Engineer: What surface does this nanobody cover on its target, the DgsA anti-repressor MtfA from Cytophagales?

Target sequence: MSTLILLGVLILAFALRKNRNFQEYLILKGWRPTLNPAEKELLQKYFEYYRQLSKRDQRLFRYKVHRFRRMTTFIPRQMDEVTDEMQVLISASAVQLTFGFQDVLLDHFENIVVYPDQFFSHAGQRYHKGEVNPAAKAIVLSWKHFVHGYAEQEGVNLGLHEMAHALQLENIIFNDEFGFMEAADLDEWQALASKEMKRMRAGNATFFRAYGATSHTEFFAVAVENFFERPKQFQDHSRSLYSCMSRLLKQDPLILLRSY

Starting nanobody: QVQLVESGGGLVQPGGSLRLSCAASGFRRILPYMAWFRQAPGKEREGVSWLDEVFSKKTYVDSVKDRFTISRHNANNTVYLQMNMLKPEDTAIYYCAAANKADDVTDESEYKYWGQGTQVTVSS

Modelled complex:
């Protein structure tokens, strides 16, 4: 038996595992596990971002939602269960945020805790609608406010807000050699954000809600909400902030989505 | 432009049935709160039935309970009110209303979007 042939096969298989085009080919051919038809219909019915994707991107999106859901433990609090509908739609919010990346799925955050309404946060010592707890590896969400955020287009979206916090923390955990956001783009973002937050605190800019001026991490989350919910108005407000976020997230809703 | 349009009203004899429809257009997203209100001549507008999709809950004012049924068509923002065993007291203009968010689902002030109304008349 030729050991050289076996070695060549192993080298090729390893190279193909990392090839984005080959992995996408496998997904598009249906050779990877994905959402079942009932789960697909939940996205079609309730998730506008998914509806506006091309048919090709919809297949990729369903695969990523399925993969995220399998990697995540959903924990009910003050409710009997986290239903299939809740799991699919919450997973879709994480995939919406990370869709431009090849392999980013918020791997550090193994748990999603779901409350029916706002909840008392012991860390914050007050009632919250959402929270990210890296020590507990958890994202905590109010289901009512998650639904409200996706029912509106006014730049307030709890799901995207908390997923944005989780994404920033995920990038820090992969610091330096494993970071998935380009350092130059992060530096540019920080400079642009500082300028905008200063204008917001002075009352000279009102596009982003005032909560976004309380810290850089909150500004990023508020900007993500608007990047997806009001992308054209965001771009009209600040082309530089929009372009920088598009590079950070590796996607551009104004190009990616058919309604734009 | 976002719009709610009611249909299905008309004249019916006591004990009869009607099905009201509320077609929602111009909305990019499923509205989680839909409701029917009515206003009889010389009276204040009152809530009739409420649909809360966040928790899959249907609520009815006592006077129509077990006679009226609120429902939503599969994958859109079309809402129905099936009205059975109609009484002269049910004579009113029926309004469809909708909201993106609500803390008190039954409170009229929570509803941002309203239709023009459809007349229901129950008489011999």
């Amino acid at each position: 038996m030729s050991t050289l042939i076996l070695l060549g096969v192993l080298i090729l298989a390893f190279a193909l595992r990392k090839n984005r085009n080959f992995q996408e080919y496998l997904i598009l051919k249906g050779w990877r596990p994905t959402l079942n038809p009932a789960e697909k219909e939940l996205l079609q019915k309730y998730f506008e971002y998914y509806r506006q994707l091309s048919k090709r991107d919809q297949r990729l999106f369903r695969y990523k939602v399925h993969r995220f859901r399998r990697m995540t433990t959903f924990i009910p609090r003050q409710m009997d269960e986290v239903t299939d509908e809740m799991q699919v739609l919450i997973s879709a919010s994480a995939v919406q945020l990370t869709f431009g990346f090849q392999d980013v799925l918020l791997d550090h955050f193994e748990n999603i805790v779901v409350y029916p309404d706002q909840f008392f946060s012991h860390a914050g010592q007050r009632y919250h609608k959402g929270e990210v707890n890296p020590a507990a590896k958890a994202i905590v969400l109010s289901w009512k406010h998650f639904v409200h955020g996706y029912a509106e287009q006014e730049g307030v979206n709890l799901g995207l807000h908390e997923m944005a916090h989780a994404l920033q923390l995920e990038n820090i955990i992969f610091n330096d050699e494993f970071g998935f956001m380009e350092a130059a783009d992060l530096d540019e973002w920080q400079a642009l954000a500082s300028k905008e937050m200063k204008r917001m605190r002075a009352g000279n800019a009102t596009f982003f809600r005032a909560y976004g001026a309380t810290s850089h991490t909150e500004f990023f989350a508020v900007a993500v909400e608007n990047f997806f919910e009001r992308p054209k108005q965001f771009q009209d407000h600040s082309r530089s902030l929009y372009s920088c976020m598009s590079r950070l997230l590796k996607q551009d809703p104004l190009i990616l989505l058919r309604s734009y | 432009q976002v719009q709610l349009v009611e249909s299905g009203g008309g004249l019916v004899q006591p004990g009869g049935s009607l099905r009201l429809s509320c077609a929602a257009s111009g909305f990019r997203r499923i509205l989680p709160y839909m409701a029917w209100f009515r206003q009889a001549p010389g009276k204040e507008r009152e809530g009739v039935s409420w649909l809360d999709e966040v928790f899959s809950k249907k609520t009815y004012v006592d006077s129509v309970k077990d006679r009226f049924t609120i429902s939503r068509h599969n994958a859109n923002n079309t809402v129905y009110l099936q009205m059975n065993m109609l009484k002269p007291e049910d004579t009113a203009i029926y309004y469809c209303a909708a909201a993106n968010k609500a803390d008190d689902v039954t409170d009229e002030s929570e509803y941002k979007y309203w239709g023009q109304g459809t007349q229901v008349t129950v008489s011999s």

Analyst: Mainly two helical stretches, Lys45 to Gln52 and Trp143 to Ala151, plus the loop that follows. Numbering is sequential along each chain, with no antibody scheme. Every structure, gain and loss here is a computational estimate, not a measurement.

Engineer: The first candidate changes the binder's arginine 29 to histidine, in CDR1. What happens?

Analyst: Predicted binding is sharply reduced, and no reliable pose emerges. Arg29 lies along the target's Tyr150 to Gln153, hydrogen-bonds to the backbone there and forms a salt bridge with Glu229. Histidine, shorter and mostly neutral, probably cannot replace that reach and charge.

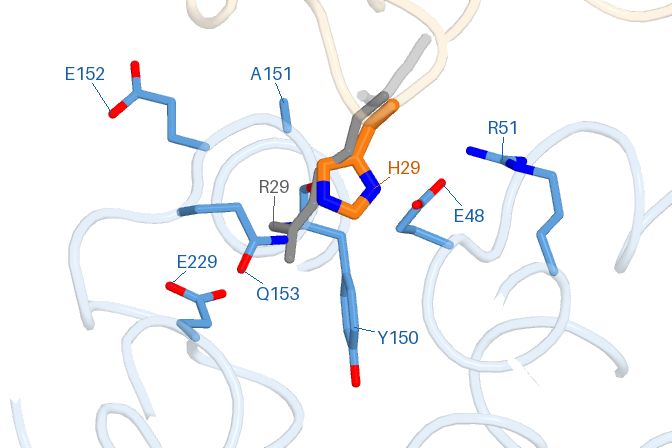
Arginine 29 to histidine near the target's Tyr150, Glu152 and Glu229, with the old side chain gray, the new one orange and target residues blue. Throughout, dashed lines are the polar contacts of just the one model drawn; the text goes by what most predictions agree on, which may be fewer bonds.

Engineer: What about proline 32 to glycine, tyrosine 33 to arginine and asparagine 100 to tryptophan?

Analyst: That candidate is far less likely to bind, by the model, and its placement is uncertain. In the starting design, Pro32 rests on the target's Val147 and Ala151, Tyr33 hydrogen-bonds to His148, and Asn100 in CDR3 bonds to the Ala151 backbone. A looser loop, a lost aromatic ring or added bulk could each be responsible.

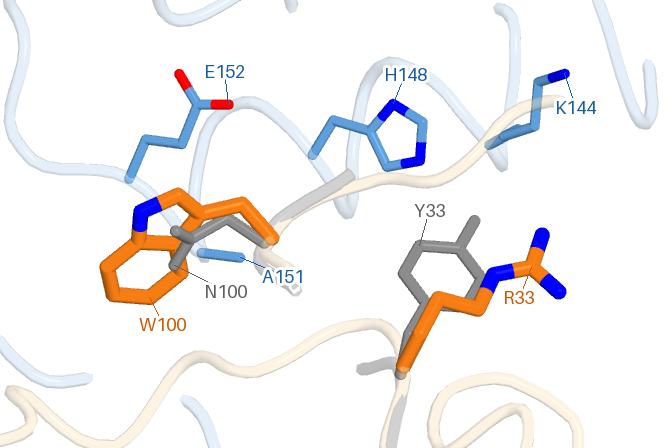
Asparagine 100 to tryptophan and tyrosine 33 to arginine, overlaid on the earlier pose near the target's His148, Ala151 and Glu152.

Engineer: And phenylalanine 55 to aspartate with alanine 102 to proline?

Analyst: Computed binding goes down steeply, with no dependable pose. Phe55 in CDR2 lies against the target's Pro116 and Lys144, a contact that a small charged group would probably lose. Ala102 only grazes Lys144 and His148, but proline might distort CDR3.

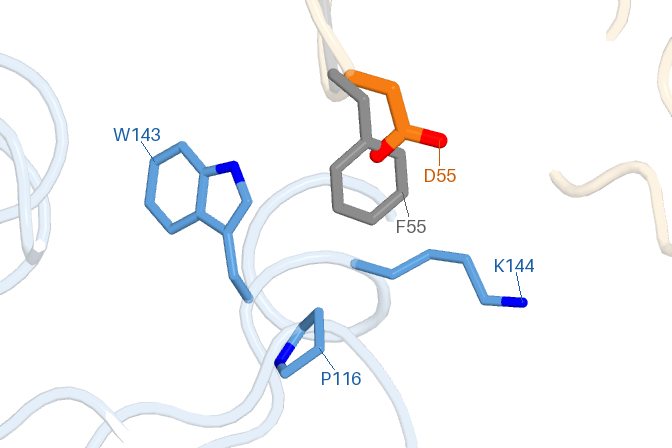
Phenylalanine 55 to aspartate, overlaid on the earlier pose beside the target's Pro116, Trp143 and Lys144.

Engineer: Suppose we combine phenylalanine 27 to tyrosine, arginine 28 to histidine and asparagine 100 to serine.

Analyst: Predicted binding is improved, making this the current lead. Phe27 has no steady contact, whereas Tyr27 hydrogen-bonds to the target's Ala151 backbone, plausibly through its added hydroxyl. His28 keeps a backbone bond to Arg51 but loses arginine's links to Glu48 and Ser259. Ser100 trades the Ala151 bond for one to Glu152, and the binder's Glu53 gains a bond to Tyr46. No single mutation can take the credit.

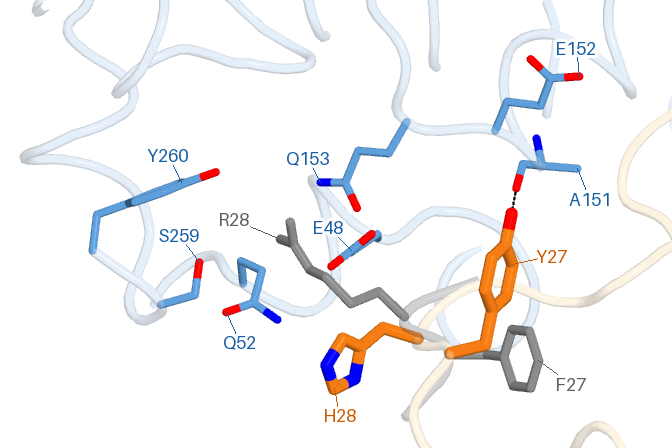
Arginine 28 to histidine and phenylalanine 27 to tyrosine, near the target's Glu48, Ala151 and Gln153.

Engineer: From that lead, how do tyrosine 27 to threonine, isoleucine 30 to valine and tyrosine 33 to valine fare?

Analyst: They are predicted to weaken binding greatly, and the model cannot settle on a pose. All three shrink side chains that touch the target: Tyr27 at Ala151, Ile30 at Lys45 and Tyr46, and Tyr33 at His148. The replacements may simply fall short.

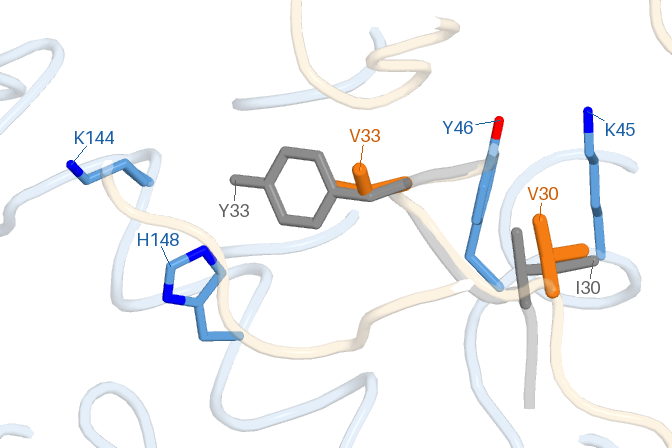
Isoleucine 30 to valine and tyrosine 33 to valine, overlaid on the earlier pose by the target's Lys45, Tyr46 and His148.

Engineer: What does serine 100 to alanine do alone?

Analyst: Computed binding goes up, and the mutation joins the current lead. Alanine still sits against the target's Ala151 and Glu152, although serine's hydrogen bond to Glu152 is gone. I infer that a small, snug side chain matters more here than a polar bond, which must repay the cost of shedding water.

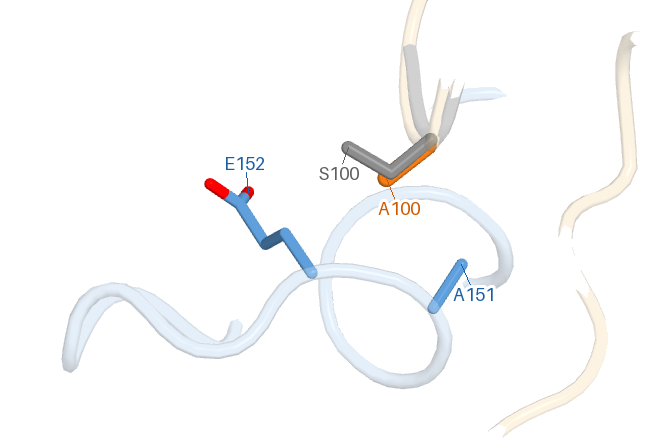
Serine 100 to alanine beside the target's Ala151 and Glu152.

Engineer: Then histidine 28 to arginine, together with alanine 102 to serine?

Analyst: This candidate is more likely to bind, by the model, and becomes the current lead. Restored Arg28 lies against the target's Glu48, regains the salt bridge and adds a backbone bond to Gln153, while the binder's Arg29 loses touch with Gln153. Ser102 makes the same backbone bond to His148 that alanine makes by this stage. Charge pairing is a plausible explanation, but neither mutation is tested alone.

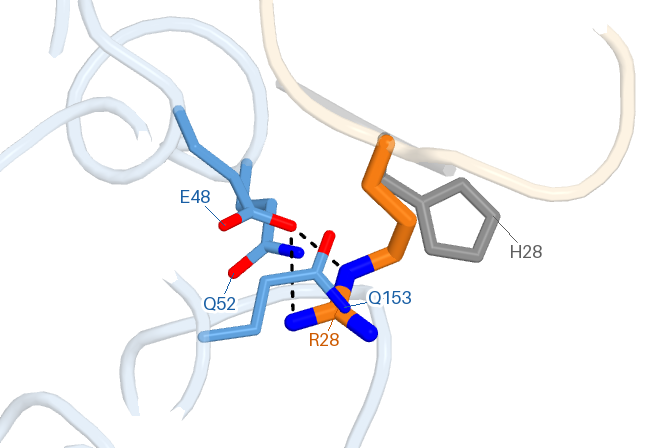
Histidine 28 to arginine near the target's Glu48, Gln52 and Gln153.

Engineer: How about tyrosine 27 to arginine?

Analyst: Predicted binding is heavily reduced. Tyr27 bonds to the target's Ala151 backbone and leans on Gln153, whereas arginine only brushes Glu48, Arg51, Ser259 and Tyr260. The binder's Asn74 gains a bond to Lys45, but Arg28 and Arg29 both lose contacts with Glu48. The tyrosine seems to help position its neighbours.

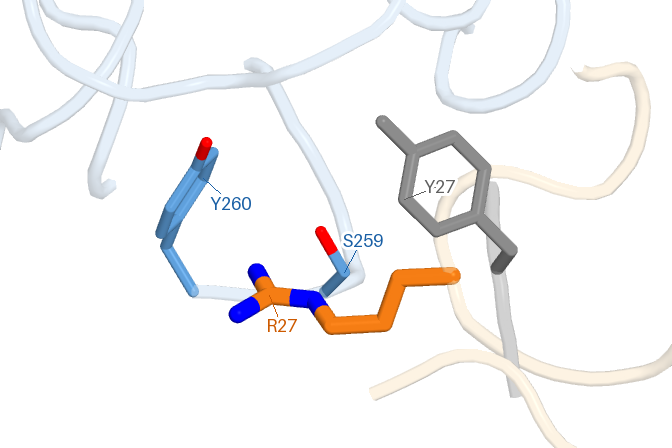
Tyrosine 27 to arginine near the target's Ser259 and Tyr260, with the old binder overlaid on the new pose.

Engineer: In CDR2, what about valine 54 to arginine with phenylalanine 55 to aspartate?

Analyst: The pair is predicted to weaken binding severely, leaving no trustworthy pose. In the lead, Val54 nestles against the target's Lys144 and Val147 and makes a backbone bond to Trp143, while Phe55 covers Pro116. Charged groups probably suit this largely nonpolar contact poorly.

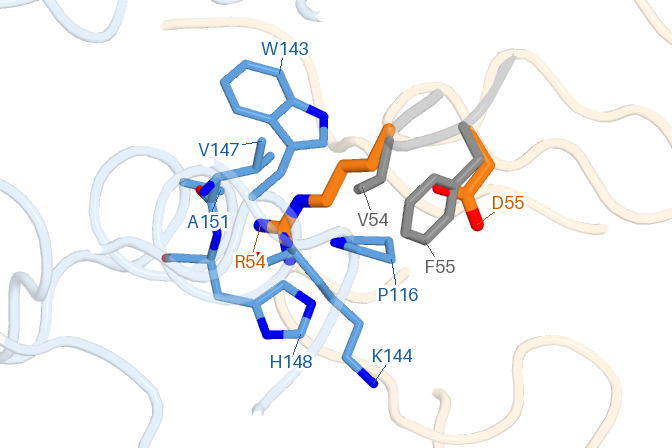
Valine 54 to arginine and phenylalanine 55 to aspartate, overlaid on the earlier pose near the target's Pro116, Lys144 and Val147.

Engineer: And isoleucine 30 to aspartate?

Analyst: Computed binding goes down a long way. Isoleucine presses against the target's Lys45 and Tyr46, but aspartate hardly reaches them, despite the lysine's opposite charge. The binder's Tyr27 also loses its Ala151 bond, and Arg29 its links to Glu48 and Glu152. Hydrophobic contact here apparently steadies CDR1.

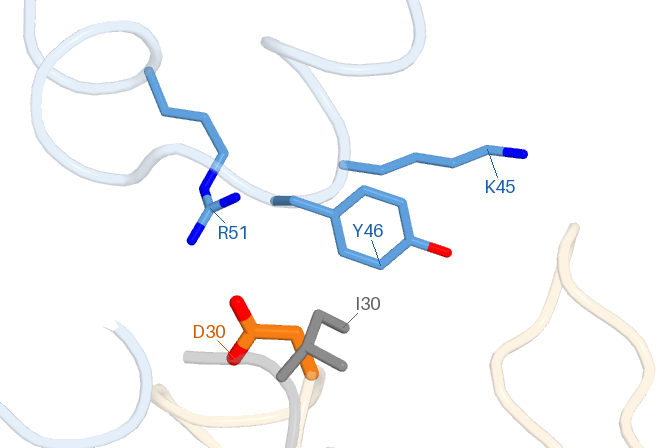
Isoleucine 30 to aspartate beside the target's Lys45, Tyr46 and Arg51.

Engineer: What comes of proline 32 to isoleucine with phenylalanine 55 to serine?

Analyst: By the model, the candidate is much less likely to bind. Ile32 keeps proline's contacts with the target's Val147 and Ala151, but Ser55 holds neither Pro116 nor Lys144. The binder's Arg28 and Arg29 rearrange their contacts, and its framework Asn74 loses a backbone bond to Lys45. I suspect the missing phenyl ring, though losing proline's rigidity may contribute.

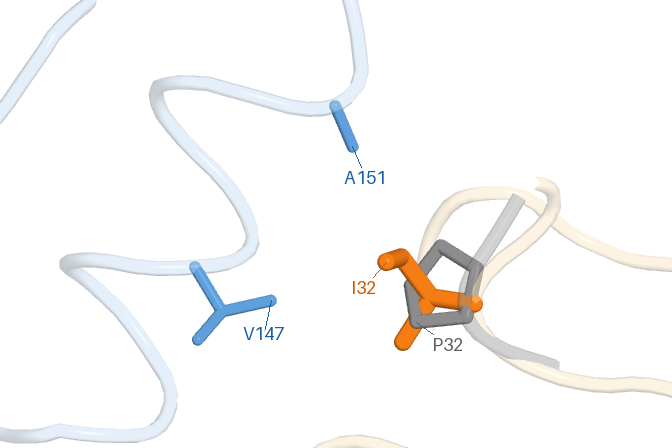
Proline 32 to isoleucine against the target's Val147 and Ala151.

Engineer: Take tyrosine 27 to aspartate with isoleucine 30 to tryptophan.

Analyst: Predicted binding is greatly reduced. Trp30 keeps the target's Tyr46, gives up Lys45 and extends to Leu89, Trp143, Val147, Tyr150 and Ala151. However, Asp27 makes no lasting contact, and the binder's Arg28 and Arg29 lose their salt bridges to Glu48. The broader hydrophobic contact seemingly cannot compensate, although tryptophan's own effect is unknown.

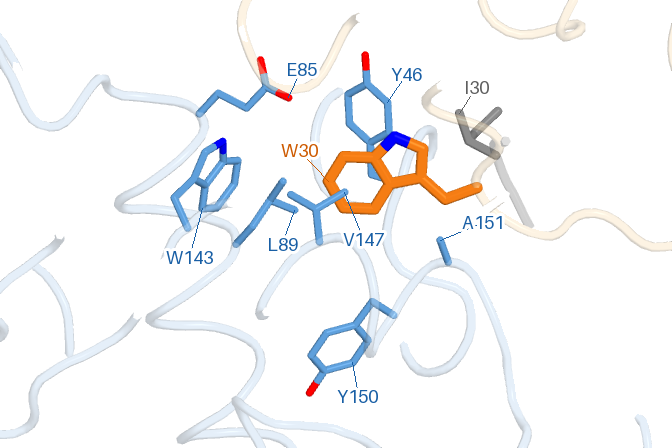
Isoleucine 30 to tryptophan among the target's Tyr46, Leu89, Trp143, Val147 and Tyr150.

Engineer: What about tyrosine 27 to threonine with glutamate 53 to proline?

Analyst: Computed binding goes down drastically, and the pose is unresolved. In the lead, Glu53 forms a salt bridge with the target's Lys45 and hydrogen-bonds to Tyr46, which proline's side chain cannot do. Threonine is probably too short to reach Ala151 as tyrosine does. Either loss could matter.

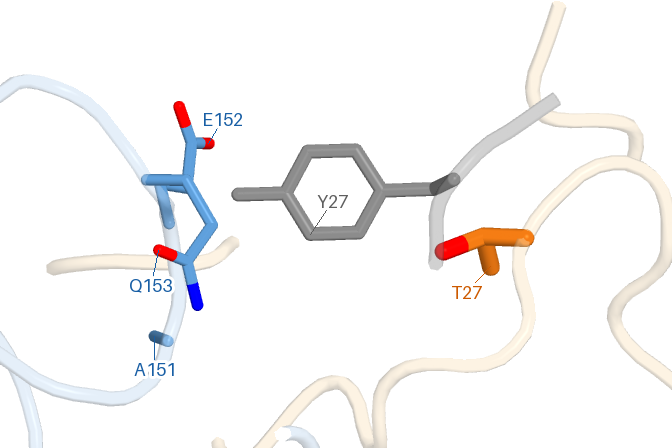
Tyrosine 27 to threonine near the target's Ala151, Glu152 and Gln153.

Engineer: And lysine 101 to arginine, in CDR3?

Analyst: Predicted binding is essentially unchanged, so the lead keeps lysine. Both side chains rest on the target's His148 and form a salt bridge with Glu152. Arginine's extra contact with Glu152 brings no evident benefit, suggesting that either long, positive side chain serves.

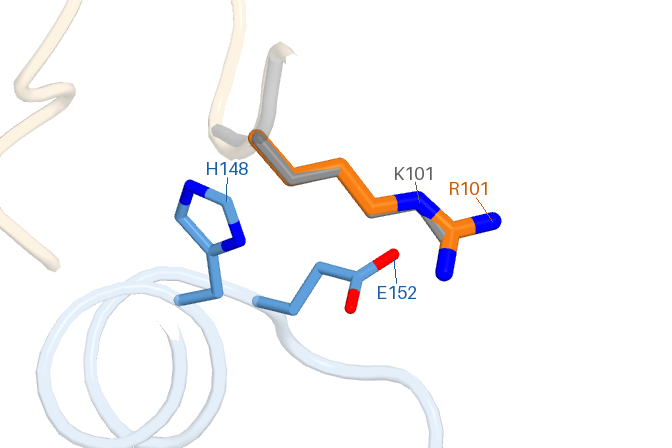
Lysine 101 to arginine beside the target's His148 and Glu152.

Engineer: Which design comes out best overall?

Analyst: The one carrying phenylalanine 27 to tyrosine, asparagine 100 to alanine and alanine 102 to serine. Its predicted binding is greatly improved over the start, and its interface is modelled with confidence.

Final nanobody: QVQLVESGGGLVQPGGSLRLSCAASGYRRILPYMAWFRQAPGKEREGVSWLDEVFSKKTYVDSVKDRFTISRHNANNTVYLQMNMLKPEDTAIYYCAAAAKSDDVTDESEYKYWGQGTQVTVSS

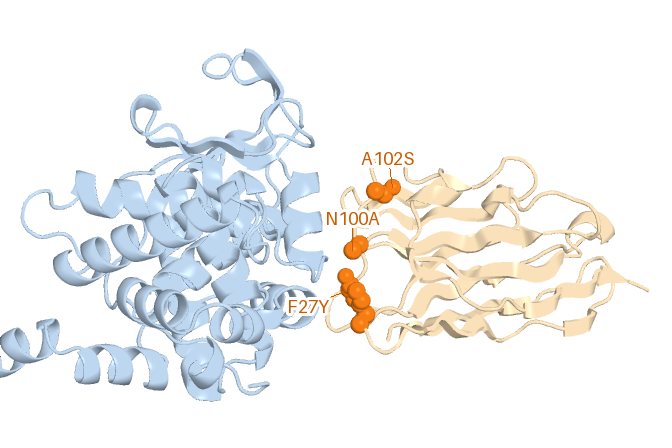
The final complex, with the target pale blue, the binder pale orange and side chains that differ from the start as orange spheres.

Engineer: So what does this target want from a binder?

Analyst: The predictions favor a CDR1 with Tyr27 reaching the target's Ala151 backbone, Arg28 and Arg29 facing the acidic patch of Glu48 and Glu229, and hydrophobic Ile30 against Lys45 and Tyr46. Pro32 and Tyr33 cover the helix around His148. In CDR2, they favor acidic Glu53 beside Lys45, and nonpolar Val54 and Phe55 over Val147, Lys144 and Pro116, although these, like Pro32 and Tyr33, are changed only in combinations. In CDR3, they favor a small alanine at 100 and lysine or arginine at 101 for Glu152, while the binder's Asp103 and Lys112 pair with the target's Lys144 and Glu154. They argue against shortening Arg29, putting charge at 27 or 30, and trading the contacting aromatic rings for small or charged side chains.